Antibody substitutions against a DUF2294 family protein

The antibody Fv covers a mostly helical surface of a DUF2294 family protein from Bacillaceae. One helical stretch mixes acidic, basic and aliphatic side chains, and the end of another helix and nearby loops complete the patch. Nothing here has been assayed: the structures and all effects on binding are model predictions.

Target: MNETSSEIEIRTLKRDIAQVYNRVNQEFYATGVRSQRVDVYDDRIIIFAKHKRVTAFKALSKNFWELTTYADAALIVEFKIKLKKIVEDVTGMKVISVLKDYDPESEDAVCVVIFDEKIL

Starting Fv: VH: QVQLVQSGAEVKKPGASVKVSCKASGYTFTMYQMHWVRQAPGQGLEWIGYIYPDDGETYYNQKFKNRVTMTRDTSTSTAYMELSRLRSEDTAVYYCARTGPLYTKPGHAFLIWGQGTTLTVSS VL: DIQMTQSPSSLSASVGDRVTITCKASQSLSPLNRNKLNWYQQKPGKAPKLLIYAVSNLQSGVPSRFSGSGSGTDFTLTISPVQAEDFATYYCQQSSGGESTFGAGTKLELK

Predicted complex (target, then binder):
């Protein structure tokens, strides 16, 4: 099957982003993702992932919910900073925004990386 | 010390096949792409393809797609390139080249090169 | 398919000169690919050596007299001042996740 140059570039990009996201997740949550999907769309990359909450935050959340809510948010801030830098290095493109959220109850994460121009 | 050591010179007849090896040392073999590049006498560099050593996934220059096979053995940290149905114009020096660290700016550049393997294809 | 055209094909320079080598893509590069332009030096009988990666980044151990610049389809390697050991052939390379293309090379001769 003849894959076009653009199709190869997108497949390679999705693979690279999946690996990068998993490595950053390992750094900040002490675990990789257990499931993941990466979509490329216009000027953005959309990452869906499932992973465990930091064990200590889960243990404290019932009695210290304000502290753990803040800690989860702080992790997301640092994660976005690290991911932005690596994605810029990998793609050579300028990232203007990283949007990320994590639901500790469902263990679902979403992340959107937005570039200053269309990817293709 | 990071290095790539290639197998020795080969002399082949047209129609034969050749398999060149590239043994990596001094780094984690599966963390970097391995590329193959050739250079005919007095000519420039020509890219042949690459392999991801982790899972063995390959991509080949369309010019070579039907004649080239790239493989690797992670237990010996060795990459291989096999070229079949040889012609006289395949006479060249064949290099393996490793990228910079994946997921970094130099990760798409060829940072470490083997010493080259001379292939002569003649009657 | 993208061709990388280097110019000049050869040039002569004296030690101390400023030398500029250009590399031009035959068509627009995608945003994913246009910043993946690298430069190599090759001396006779030796494997190529990486000088500049990602347009303008100097590889570790490469003298600061080498610099790279460019954008869009036009890229430049500058050597200033030229030293005797800079006699070599220089190649640009456009790299992508799916393909890699070298320029035809520029031979720098000292005189």

Numbering runs sequentially along each chain, not by an antibody scheme. Antibody residues are marked heavy or light, and all others belong to the target. Each mutant is built on, and compared with, the best design so far.

Mutant 1. Heavy p.Met31Gln and light p.Lys36Val replace a methionine that grazes Arg23 and a lysine that brushes Val90 and Thr91. The mutant is predicted to bind far more weakly, so the starting design stays. It cannot be placed reliably on the target, and the faint original contacts do not explain so large a loss.

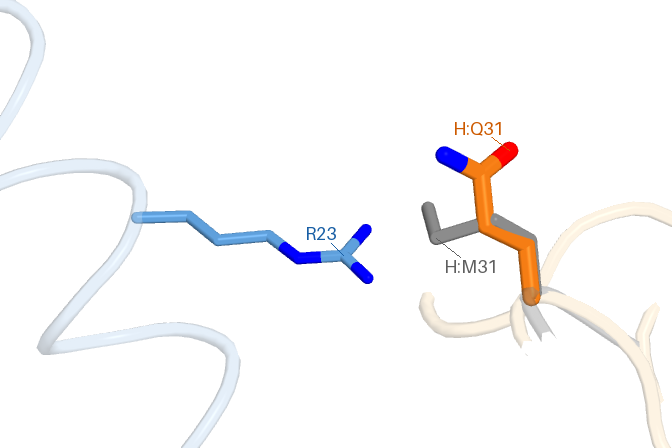
Heavy p.Met31Gln near Arg23, overlaid on the earlier pose, with the old side chain gray, the new one orange and target residues blue. In every panel, a dashed line is a polar contact in that particular model; a bond that most other predictions lack is treated as absent in the text.

Mutant 2. Heavy p.Glu57Asn changes a residue salt-bridged to Arg11 and Arg15, while light p.Asn33Arg and light p.Asn35Leu change hydrogen-bond partners of Glu9 and the Gly92 backbone, respectively. Predicted binding is much weaker, and the set is dropped. No trustworthy pose emerges, though disturbing several polar contacts at once is a plausible cause.

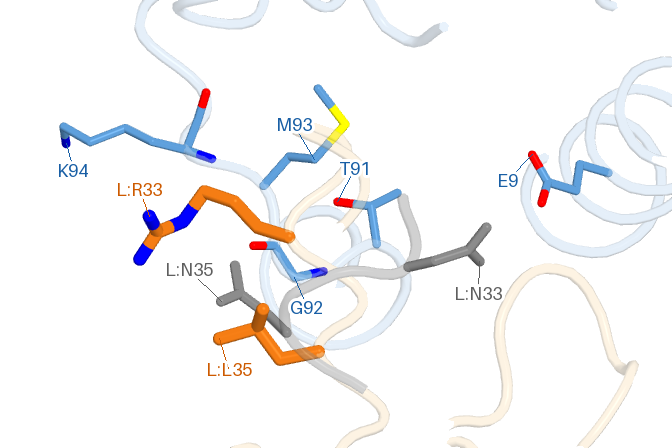
Light p.Asn33Arg and p.Asn35Leu, overlaid on the earlier pose near Glu9 and Gly92.

Mutant 3. Heavy p.Gln33Asp alters a residue with no stable contact, and heavy p.Tyr103Asp removes a ring lying against Asp16, Gln19, Val20, Arg23 and Val90. This pair is predicted to bind more tightly and becomes the best design so far. Heavy Asp33 takes over the Arg15 salt bridge from heavy Asp55 and heavy Glu57, while heavy Asp103 pairs with Arg23. Matching these arginines with acids probably outweighs the lost aromatic packing.

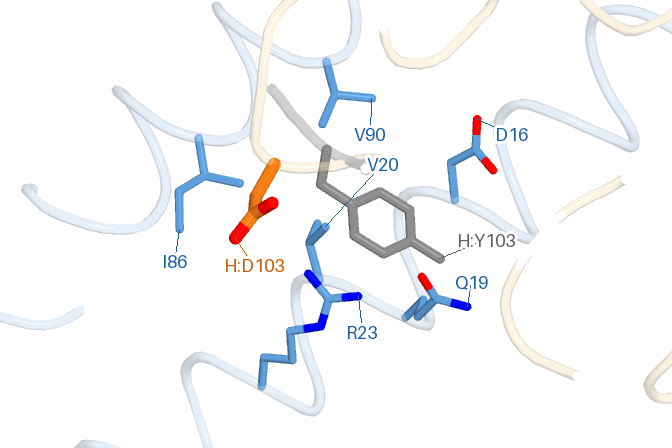
Heavy p.Tyr103Asp among Asp16, Val20, Arg23 and Val90.

Mutant 4. Heavy p.Leu102Ser shrinks a side chain resting on Asp16, and heavy p.Asp103Glu lengthens the acid paired with Arg23. The result is predicted to bind more weakly and is set aside. The serine holds no contact, and the glutamate only skims Ile86 and Val90, without the salt bridge. Charge alone seems insufficient, although losing the leucine may also matter.

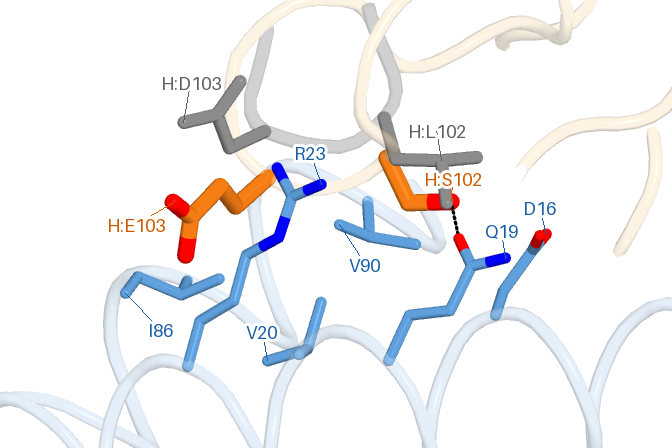
Heavy p.Asp103Glu and p.Leu102Ser with Asp16, Arg23, Ile86 and Val90.

Mutant 5. Light p.Asn35Asp, p.Ser96Lys and p.Gly97Lys change, in order, a hydrogen-bond partner of the Gly92 backbone, a loose neighbor of Ser5 and Glu9, and a glycine whose backbone bonds to Thr12. Predicted binding is about the same, and none is kept. Light Lys96 hydrogen-bonds to Ser5 and the light Lys97 backbone to Glu9. The lost Gly92 bond and the positive charge of light Lys97 near Arg15 may cancel those gains.

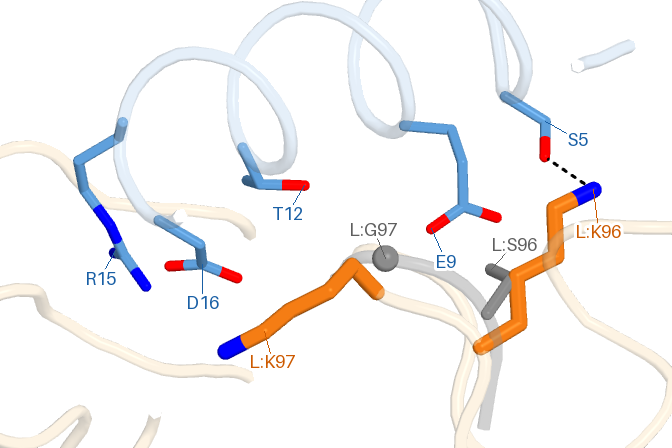
Light p.Gly97Lys and p.Ser96Lys beside Ser5, Glu9, Thr12 and Arg15.

Mutant 6. Heavy p.Tyr50Asn, p.Tyr59Ser and p.Leu102Glu replace a ring grazing Ile8, Arg11 and Thr12, a ring against Ile8, and the leucine on Asp16. The model predicts weaker binding, so all are discarded. Of the new residues, only heavy Ser59 keeps a contact, and the salt bridge from heavy Asp103 to Arg23 disappears. An acid placed near Asp16 may unsettle CDR-H3.

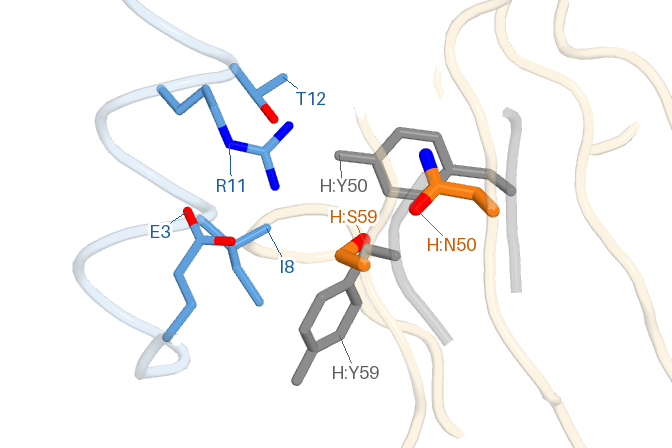
Heavy p.Tyr59Ser and p.Tyr50Asn near Ile8, Arg11 and Thr12.

Mutant 7. Heavy p.Pro106Leu changes a CDR-H3 residue without a lasting contact, and light p.Glu99Ile changes a CDR-L3 residue that just reaches Ser5. The mutant is predicted to bind more tightly, and both carry forward. The leucine still has no partner, the isoleucine brushes Ser5 and Ile8, and heavy Lys105 settles against Asp89. These small shifts do not clearly explain the gain.

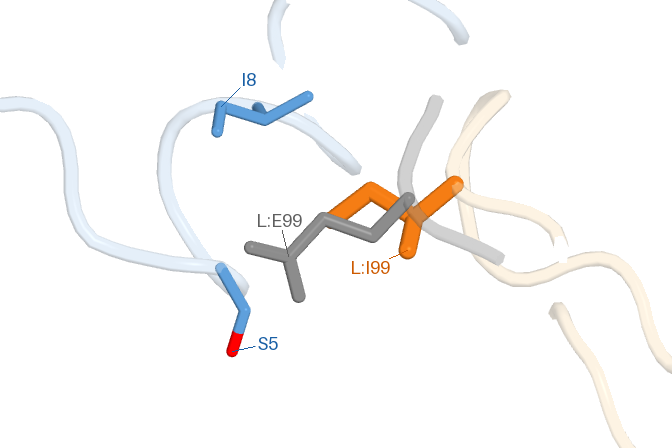
Light p.Glu99Ile next to Ser5 and Ile8.

Mutant 8. Heavy p.Asp33Leu and p.Glu57Arg replace the acids paired with Arg15 and Arg11, respectively. This version is expected to bind more weakly and goes no further. The leucine makes no stable contact, and the new arginine sits close to Arg11. Lost salt bridges and added repulsion are the likely cost.

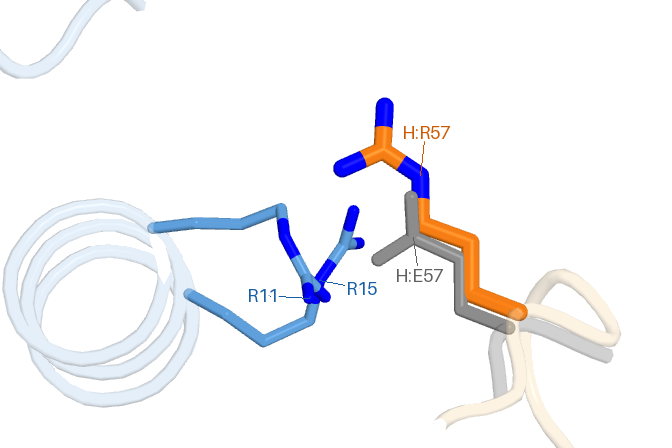
Heavy p.Glu57Arg with Arg11 and Arg15.

Mutant 9. Heavy p.Met31Asp, heavy p.Gly107Arg and light p.Asn33Ser replace a methionine skimming Gln19 and Arg23, a glycine with no regular partner, and an asparagine hydrogen-bonded to Glu9. Predicted to bind more tightly, this becomes the best design so far. Heavy Arg107 forms a salt bridge with Asp16, hydrogen-bonds to Gln19 and lies against Val90. The heavy Asp31 backbone also bonds to Gln19, and light Ser33 keeps the Glu9 bond. Arginine plausibly suits a spot where an acid adjoins a hydrophobic residue, but its contribution is not isolated.

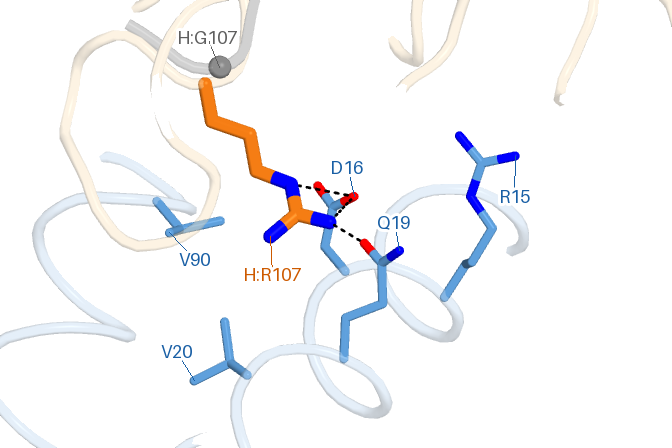
Heavy p.Gly107Arg among Asp16, Gln19 and Val90.

Mutant 10. Heavy p.Asp103Gly removes the side chain that pairs with Arg23 and now meets Ile86, while light p.Ile99Pro changes a residue now resting on Ile8. Modelled binding weakens, and neither is retained. The proline still meets Ile8, but the glycine makes only glancing contacts. The missing salt bridge is a likely cause, alongside light-chain hydrogen bonds lost at Glu9 and Thr91.

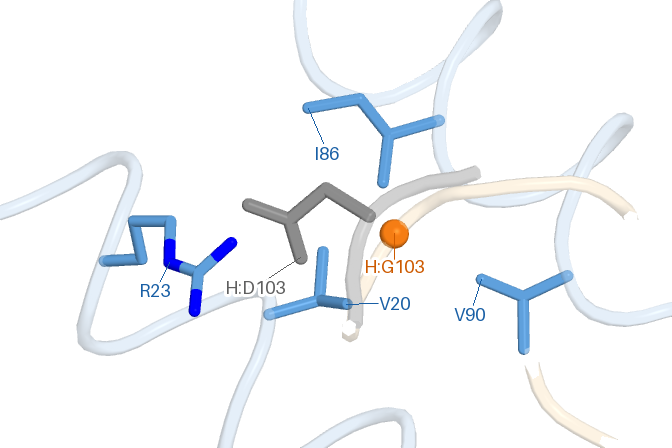
Heavy p.Asp103Gly near Val20, Arg23, Ile86 and Val90.

Mutant 11. Heavy p.Tyr59Val trims the residue on Ile8, and light p.Pro31Gly removes a ring against Met93, Glu117 and Ile119. Predicted binding hardly changes, so the best design so far stands. The valine still covers Ile8, while the glycine backbone bonds to Glu117 and the light Leu32 backbone to Ile119. These hydrogen bonds may compensate for the lost packing.

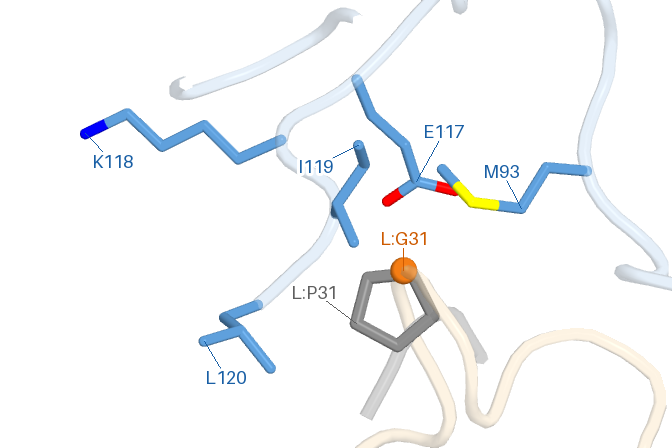
Light p.Pro31Gly beside Met93, Glu117 and Ile119.

Mutant 12. Heavy p.Asp103Tyr, p.Thr104Leu and p.Arg107Pro replace the Arg23 partner, a threonine grazing Asp89 and Val90, and the Asp16 partner. The trio is predicted to bind more weakly and is dropped. The tyrosine lies against Arg23 and Ile86, the proline meets Val90, and the leucine holds no contact. Packing apparently cannot replace the salt bridges, and heavy His108 also loses its hydrogen bond to Asp16.

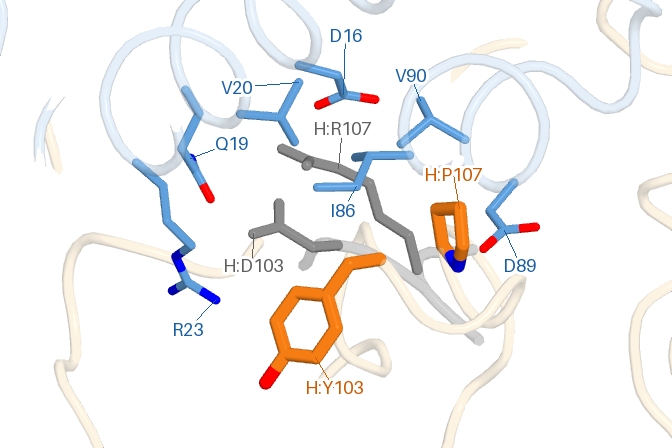
Heavy p.Asp103Tyr and p.Arg107Pro with Asp16, Arg23, Ile86 and Val90.

Mutant 13. Heavy p.Tyr59Trp enlarges the ring on Ile8, and light p.Ser96Thr adds a methyl to a residue hydrogen-bonded to Glu9. Computed binding is essentially unchanged, and neither is adopted. The tryptophan also reaches Asn2 and Glu3, while the threonine touches Glu9 without the bond. Lost contacts at Glu9 and Arg11 may offset the extra coverage.

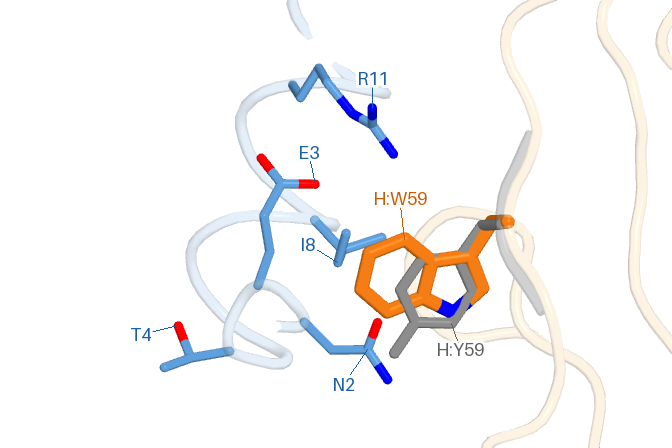
Heavy p.Tyr59Trp near Asn2, Glu3, Ile8 and Arg11.

Mutant 14. Light p.Leu32Ser, p.Lys36Leu and p.Ser96Lys replace a leucine nestled among Glu9, Leu13, Thr91, Met93 and Ile119, a lysine bonded to the Val90 and Thr91 backbones, and the serine bonded to Glu9. The mutant is predicted to bind more weakly and is not kept. Light Ser32 loses contact, while light Leu36 and light Lys96 touch Thr91 and Glu9 without hydrogen bonds. Since light Lys96 also appears in the neutral mutant 5, the two CDR-L1 substitutions are the likelier causes.

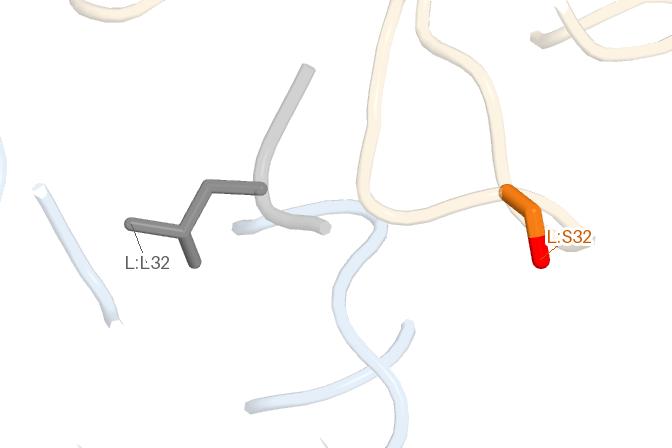
Light p.Leu32Ser, with the earlier antibody overlaid on the new pose.

The overall best is mutant 9, predicted to bind far more tightly than the start, with a confidently modelled interface. It carries heavy p.Met31Asp, p.Gln33Asp, p.Tyr103Asp, p.Pro106Leu and p.Gly107Arg, plus light p.Asn33Ser and p.Glu99Ile.

Final Fv: VH: QVQLVQSGAEVKKPGASVKVSCKASGYTFTDYDMHWVRQAPGQGLEWIGYIYPDDGETYYNQKFKNRVTMTRDTSTSTAYMELSRLRSEDTAVYYCARTGPLDTKLRHAFLIWGQGTTLTVSS VL: DIQMTQSPSSLSASVGDRVTITCKASQSLSPLSRNKLNWYQQKPGKAPKLLIYAVSNLQSGVPSRFSGSGSGTDFTLTISPVQAEDFATYYCQQSSGGISTFGAGTKLELK

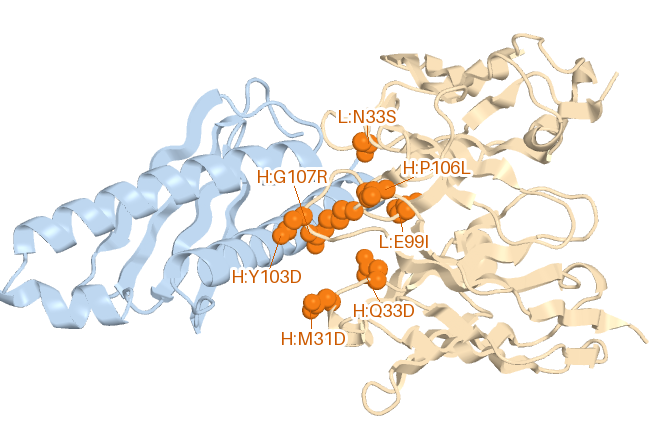
The final complex, with the target pale blue, the antibody pale orange and side chains that differ from the start as orange spheres.

Because substitutions always come in groups here, preferences at single positions are inferences. On the heavy chain, the predictions favor matched charges: heavy Asp33 for Arg15, heavy Glu57 for Arg11, heavy Asp103 for Arg23 and heavy Arg107 for Asp16. On the light chain, they favor hydrophobic light Leu32 against Leu13, Met93 and Ile119, light Lys36 donating hydrogen bonds to the target backbone, and small polar residues such as light Ser33 beside Glu9. Heavy position 59 appears to accept nonpolar side chains of varied size over Ile8.

The predictions disfavor stripping those CDR-L1 contacts, facing Arg11 with a positive charge, or breaking the Arg23 salt bridge. Every mutant that loses that bridge is predicted to bind more weakly, even the one that keeps the charge as glutamate.